# Antibody substitutions against a phage tail assembly protein

A helical phenylalanine presents its aromatic ring to the antibody at this site on a phage tail assembly protein from Betaproteobacteria. Around it lie other hydrophobic side chains, polar helix residues and acidic loops.

Target sequence: MQEMIKLSTAIKLNDVLVNQLQLREPTVGDQLDVQVLGKSDAEREQLMFARLCDCAPNDLRQLTLRDYKKLQDAYFRLLSDDREP

Starting antibody Fv: VH: EVQLQESGPSLVKPSQTLSLTCSVTGDSVSRRLWSWIRKFPGNKLEYMGYIHRNGAYLYHPSLKSRISITRDTSKNQHYLQLSSVTTEDTATYYCANGFAYYWGEGTLVTVSA VL: DIVLTQSPATLSVTPGDSVSLSCRASQSVSKLLHWYQQKSHESPRLLIKYATTLMSGIPSRFSGSGSGTDFTLSINSVETEDFGMYFCQQLSFSGITFGGGTKLEIK

The structures are computed, and every effect on binding is a judgement drawn from the modelled interface, with nothing measured. Numbering is sequential along each chain. Antibody residues are marked heavy-chain or light-chain; all others belong to the target.

## Round 1: light-chain p.Ser30Asn

Problem: Is binding preserved in the light-chain p.Ser30Asn variant?

Solution: It is predicted to be preserved and improved. In CDR-L1, serine rests against target Lys69 and hydrogen-bonds to Asp73. Asparagine keeps these contacts and adds a hydrogen bond to Gln72, so its longer amide probably bridges this polar helix face better. Elsewhere, heavy-chain Arg53 trades its salt bridge with Asp81 for a hydrogen bond to the Leu78 backbone. The variant becomes the current lead.

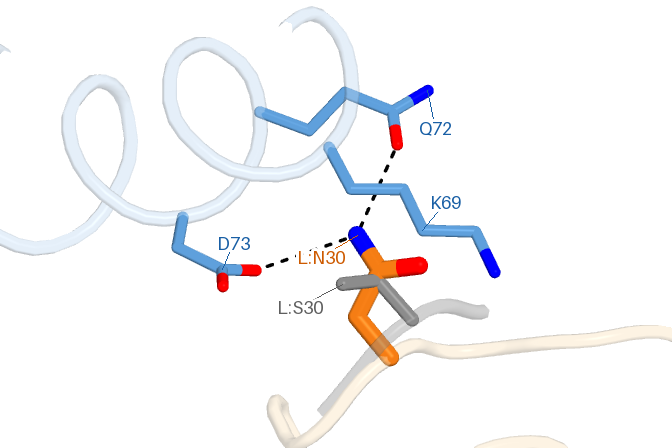
Light-chain p.Ser30Asn is shown with target Lys69, Gln72 and Asp73, the old side chain in gray, the new in orange and the target residues in blue. Here and below, any dashes link polar atoms that lie close in one sampled model; the text counts only contacts that most of the models share.

## Round 2: heavy-chain p.Ala56Val

Problem: How does heavy-chain p.Ala56Val affect complex formation?

Solution: Complex formation is predicted to be favoured. The CDR-H2 alanine touches target Val28, whereas valine lies against Pro26 and Thr27, suggesting that a branched hydrophobic group fits this loop more snugly. Heavy-chain Arg53 switches back from Leu78 to Asp81, and heavy-chain His52 loses contact with Glu25. The substitution is kept.

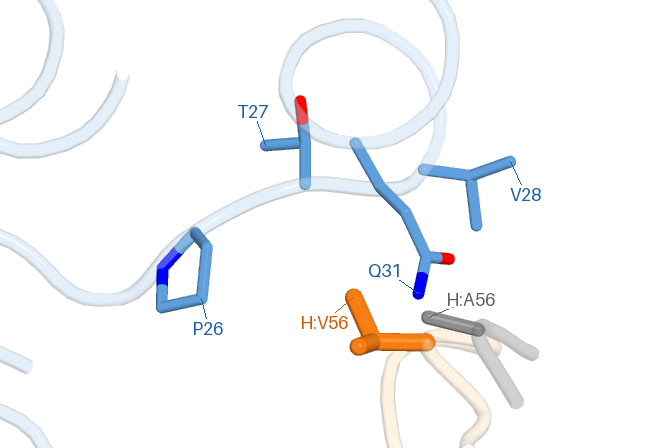
Heavy-chain p.Ala56Val is shown with target Pro26, Thr27, Val28 and Gln31.

## Round 3: heavy-chain p.Arg53Ile

Problem: Does the heavy-chain p.Arg53Ile variant gain or lose affinity?

Solution: It loses a great deal of predicted affinity. This CDR-H2 arginine forms salt bridges with target Glu25 and Asp81, which short, uncharged isoleucine cannot do. That is the likely cause, although the variant cannot be placed reliably on the target. Arginine stays.

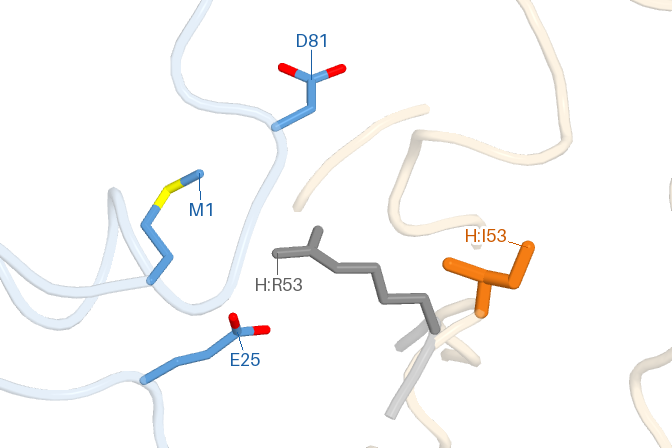
Heavy-chain p.Arg53Ile is shown with target Met1, Glu25 and Asp81.

## Round 4: light-chain p.Lys31Arg + p.Gly95Ser

Problem: Would the light-chain p.Lys31Arg + p.Gly95Ser variant outcompete the current lead?

Solution: Yes, it is predicted to. Neither position, in CDR-L1 and CDR-L3 respectively, touches the target consistently before or after, so contacts do not explain the gain. Arginine retains the positive charge and serine is less flexible than glycine, but neither can be credited separately. Both are carried forward.

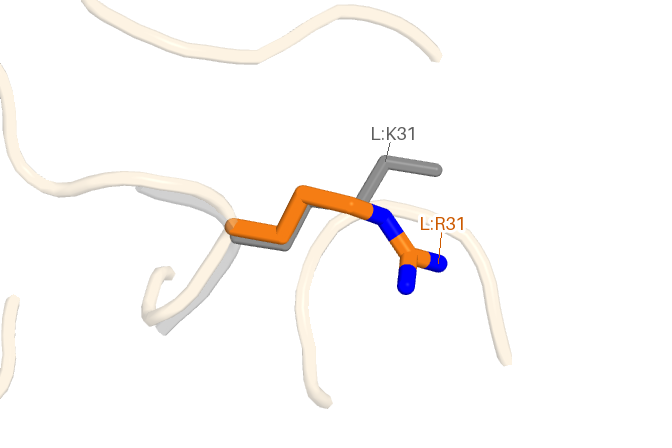
Light-chain p.Lys31Arg is shown, with no target residue near enough to draw.

## Round 5: light-chain p.Ser92Arg

Problem: Is binding preserved with light-chain p.Ser92Arg?

Solution: No, predicted binding is sharply reduced. The CDR-L3 serine only grazes target Phe76, and the arginine variant yields no trustworthy arrangement of the complex. With so little contact to lose, the trouble plausibly comes from crowding a long, charged side chain beside the aromatic ring. The current lead stands.

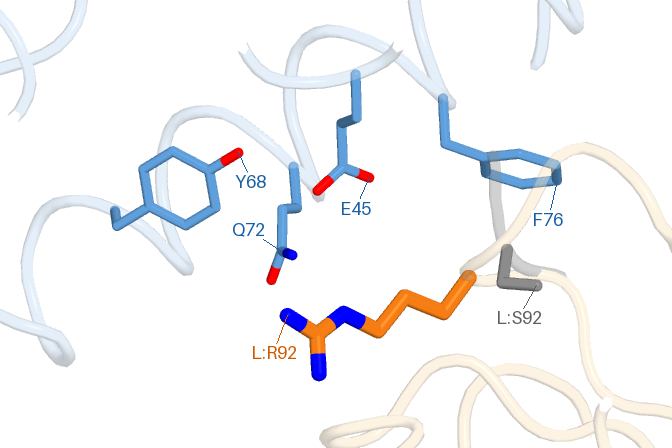
Light-chain p.Ser92Arg is shown with target Glu45, Tyr68, Gln72 and Phe76.

## Round 6: light-chain p.Phe93Ala

Problem: What does light-chain p.Phe93Ala do to complex formation?

Solution: Complex formation is predicted to be strongly disfavoured. The CDR-L3 phenylalanine nestles among target Arg44, Glu45, Met48 and Tyr75. Alanine's methyl group cannot cover that surface, so the substitution probably removes an anchor; how the variant would sit is uncertain. Phenylalanine is retained.

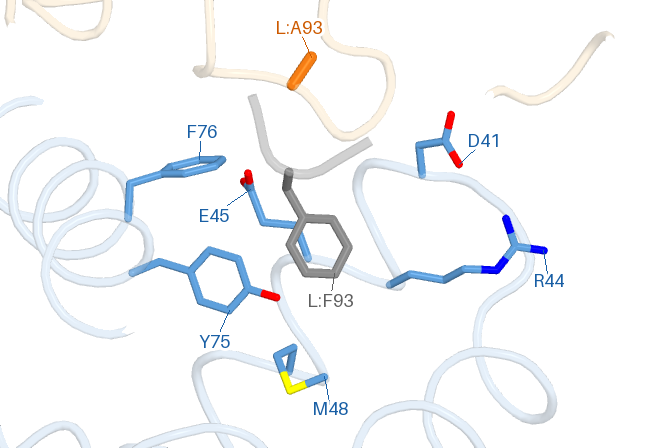
Light-chain p.Phe93Ala is laid onto the earlier design's pose, with target Asp41, Arg44, Glu45, Met48, Tyr75 and Phe76.

## Round 7: heavy-chain p.Arg31Lys

Problem: Does heavy-chain p.Arg31Lys raise or lower affinity?

Solution: Neither; predicted affinity is about the same. The CDR-H1 arginine sits near the like charge of target Arg83. Lysine makes no lasting target contact, while heavy-chain Tyr101 now touches Pro85. Exchanging positive residues here seems to matter little, and the current lead keeps arginine.

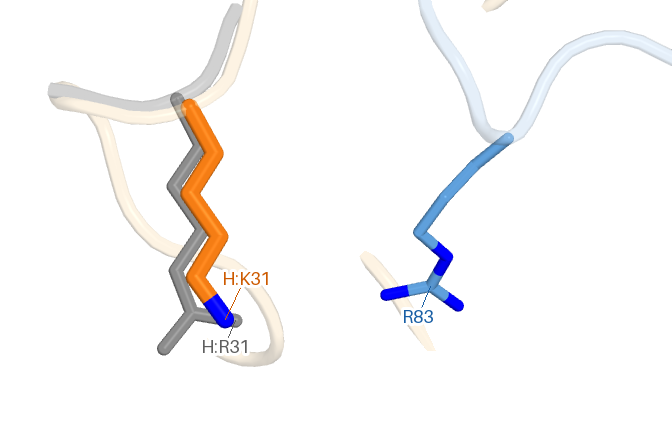
Heavy-chain p.Arg31Lys is shown with target Arg83.

## Round 8: heavy-chain p.Asn54Ser

Problem: Would the heavy-chain p.Asn54Ser variant outcompete the current lead?

Solution: Yes, it is expected to. The CDR-H2 asparagine hydrogen-bonds to the backbone of target Pro26, whereas serine merely brushes Glu25, Pro26 and Val28. Heavy-chain His52 also loses its hydrogen bond to the Leu79 backbone. These losses do not account for the improvement, though a smaller residue may sit more easily beside the loop. Serine joins the current lead.

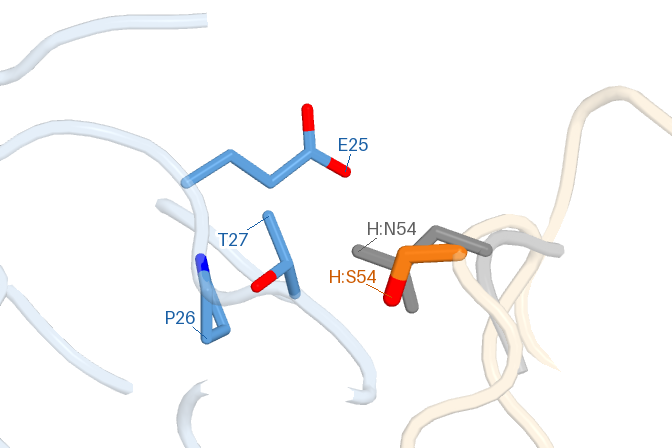
Heavy-chain p.Asn54Ser is shown with target Glu25, Pro26 and Thr27.

## Round 9: heavy-chain p.Ser54Leu

Problem: Is binding preserved in the heavy-chain p.Ser54Leu variant?

Solution: No, it is predicted to be reduced. Leucine presses against target Glu25 where serine makes only glancing contact, and heavy-chain Tyr101 loses a hydrogen bond to Asp82. A hydrophobic group is a poor partner for a carboxylate, and serine's advantage over both asparagine and leucine suggests that small size matters. Serine stays.

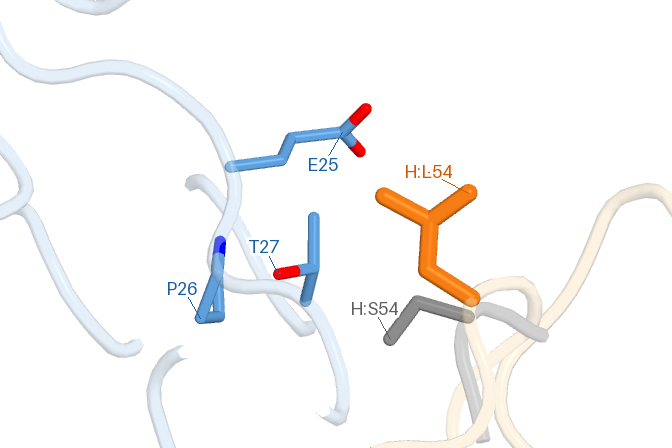
Heavy-chain p.Ser54Leu is shown with target Glu25, Pro26 and Thr27.

## Round 10: light-chain p.Asn30Ser + p.Ser92Thr

Problem: How does light-chain p.Asn30Ser + p.Ser92Thr affect complex formation?

Solution: Complex formation is predicted to be disfavoured. Light-chain Ser30 keeps the hydrogen bond to target Asp73 but gives up Gln72 and Lys69. Light-chain Thr92 skims Phe76 just as serine does. Given round 1, the reversion is a likely contributor, but threonine's own effect is not isolated. Neither is adopted.

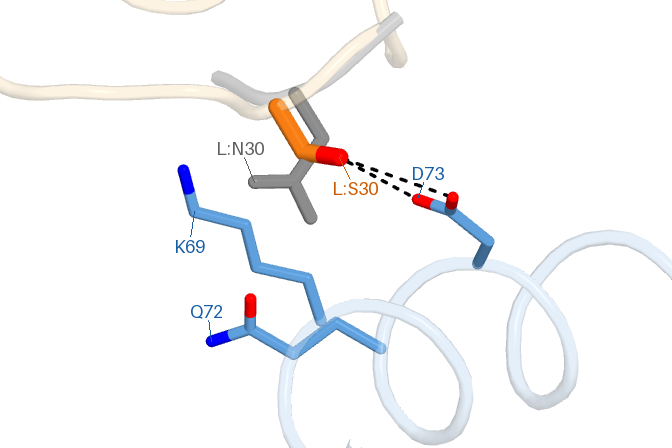
Light-chain p.Asn30Ser is shown with target Lys69, Gln72 and Asp73.

## Round 11: heavy-chain p.Val56Phe

Problem: Does the heavy-chain p.Val56Phe variant gain or lose affinity?

Solution: It loses predicted affinity. In the current lead, valine meets target Pro26, Thr27 and Gln31. Phenylalanine drops Thr27 and reaches on to Met48, Tyr75 and Leu79, while heavy-chain Tyr101 picks up Glu84. The wider contact brings no benefit, perhaps because the ring strains the fit. Valine, apparently better sized than either alanine or phenylalanine, remains.

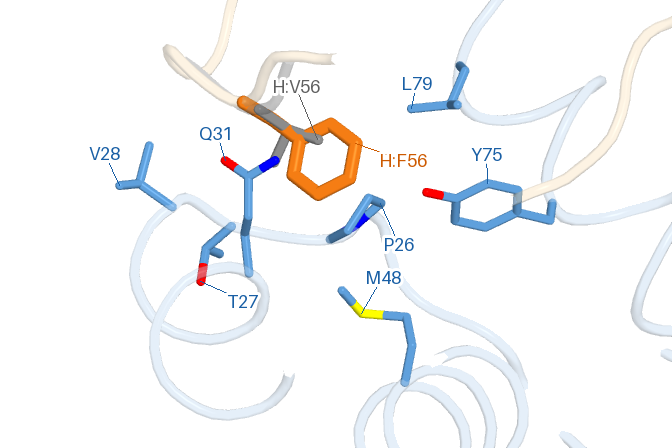
Heavy-chain p.Val56Phe is shown with target Pro26, Thr27, Val28, Gln31, Met48, Tyr75 and Leu79.

## Round 12: heavy-chain p.Phe99Leu

Problem: Would the heavy-chain p.Phe99Leu variant outcompete the current lead?

Solution: No, it is predicted to lose. The CDR-H3 phenylalanine lies across target Phe76, Leu79 and Ser80. Leucine retains Phe76 and Ser80 but misses Leu79, suggesting that this largely hydrophobic patch calls for the breadth of a ring. The current lead is unchanged.

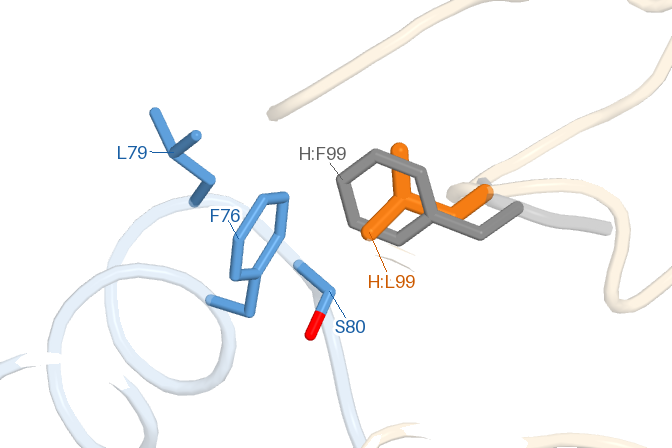
Heavy-chain p.Phe99Leu is shown with target Phe76, Leu79 and Ser80.

## Round 13: heavy-chain p.His52Leu

Problem: Is binding preserved with heavy-chain p.His52Leu?

Solution: No, modelled binding is greatly reduced. The CDR-H2 histidine contacts both acidic Glu25 and hydrophobic Leu79 on the target. Its flat, polar ring may suit that boundary in a way that branched, nonpolar leucine cannot, but there is no dependable model of the variant complex to confirm this. Histidine stays.

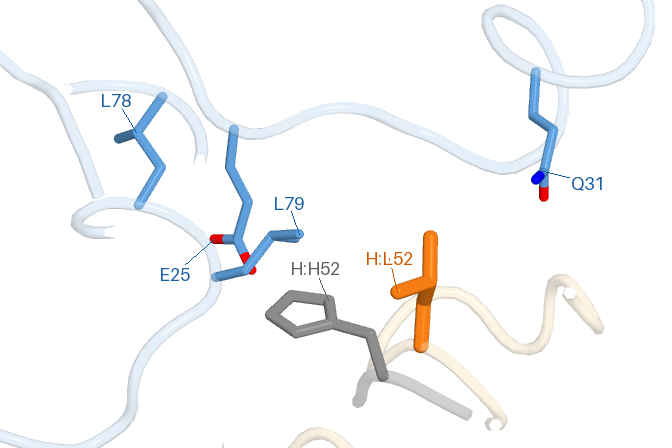
Heavy-chain p.His52Leu is laid onto the earlier design's pose, with target Glu25, Gln31, Leu78 and Leu79.

## Round 14: heavy-chain p.Tyr50Leu

Problem: What does heavy-chain p.Tyr50Leu do to complex formation?

Solution: Complex formation is predicted to be disfavoured. The CDR-H2 tyrosine lightly touches target Tyr75 and Leu79, whereas leucine has no persistent target contact. Heavy-chain His52 regains its hydrogen bond to the Leu79 backbone. Such small changes explain little; the ring may instead support neighbouring antibody side chains. Tyrosine is kept.

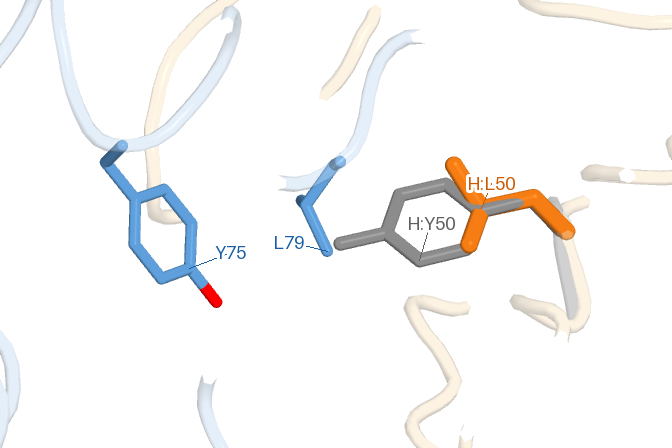
Heavy-chain p.Tyr50Leu is shown with target Tyr75 and Leu79.

## Round 15: heavy-chain p.Leu33Pro

Problem: Does heavy-chain p.Leu33Pro raise or lower affinity?

Solution: Predicted affinity falls steeply. The CDR-H1 leucine makes hydrophobic contact with target Leu79, and with proline the antibody finds no convincing position on the target. Proline is shorter, restricts the backbone and lacks an amide hydrogen, so it may both remove the contact and distort the loop. Leucine remains.

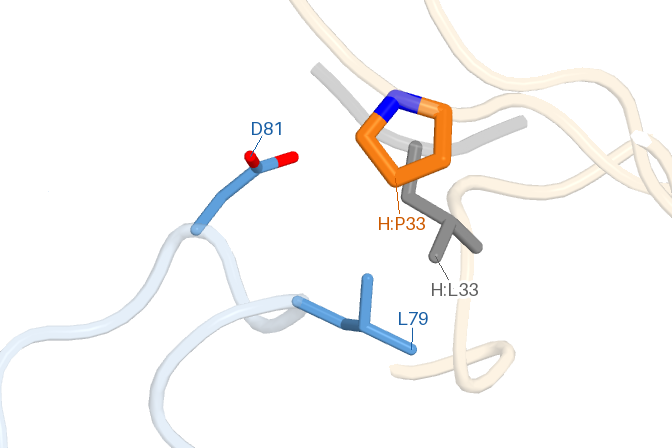
Heavy-chain p.Leu33Pro is laid onto the earlier design's pose, with target Leu79 and Asp81.

## Round 16: light-chain p.Leu91Ala

Problem: Would the light-chain p.Leu91Ala variant outcompete the current lead?

Solution: No, it is expected to lose. Both leucine and alanine at this CDR-L3 position touch target Phe76, and in the variant light-chain His34 and light-chain Tyr50 also meet that ring. These new contacts apparently fail to replace leucine's larger hydrophobic surface. The substitution is not kept.

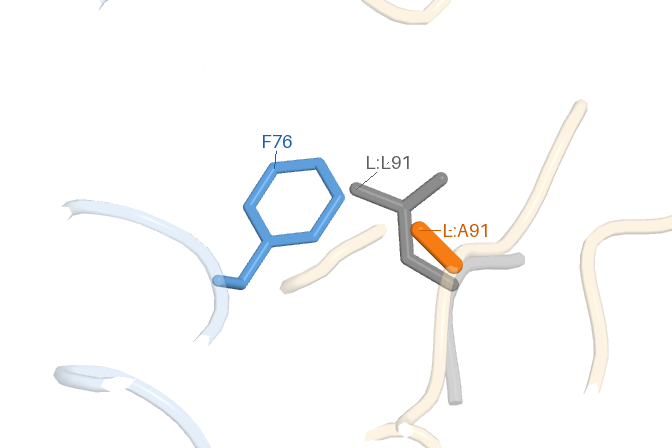
Light-chain p.Leu91Ala is shown with target Phe76.

## The resulting design

The best design is the lead from round 8, combining heavy-chain p.Asn54Ser + p.Ala56Val with light-chain p.Ser30Asn + p.Lys31Arg + p.Gly95Ser. It is predicted to bind far better than the starting antibody, and its interface is modelled with confidence.

Final sequence: VH: EVQLQESGPSLVKPSQTLSLTCSVTGDSVSRRLWSWIRKFPGNKLEYMGYIHRSGVYLYHPSLKSRISITRDTSKNQHYLQLSSVTTEDTATYYCANGFAYYWGEGTLVTVSA VL: DIVLTQSPATLSVTPGDSVSLSCRASQSVNRLLHWYQQKSHESPRLLIKYATTLMSGIPSRFSGSGSGTDFTLSINSVETEDFGMYFCQQLSFSSITFGGGTKLEIK

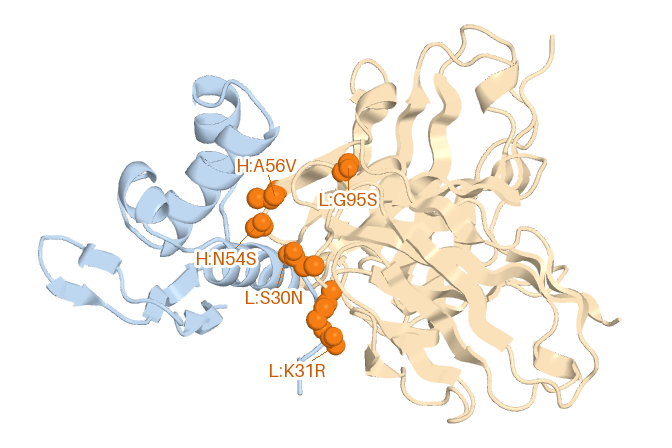
The whole final complex is shown with the target in pale blue, the antibody in pale orange and the side chains that differ from the start as orange spheres.

## What this target wants from a binder

The predictions favour generous hydrophobic cover of the target's helices. Aromatic light-chain Phe93 lies against Met48 and Tyr75, and heavy-chain Phe99 spans Phe76 and Leu79, supported by light-chain Leu91 on Phe76 and heavy-chain Leu33 on Leu79. The rings of heavy-chain His52 and heavy-chain Tyr50 are both preferred to leucine.

Around that patch, they favour matched polar groups: positive heavy-chain Arg53 between Glu25 and Asp81, and the amide of light-chain Asn30 beside Gln72 and Asp73. Near the Pro26 loop, size appears decisive, with small serine at heavy-chain position 54 and medium-sized valine at heavy-chain position 56. Light-chain Arg31 and light-chain Ser95 are supported only as a pair.

The predictions argue against trimming the hydrophobic anchors, replacing the salt-bridging arginine with a nonpolar residue, placing proline at heavy-chain position 33 or arginine at light-chain position 92, and adding bulk at heavy-chain positions 54 and 56, even when that bulk touches more of the target.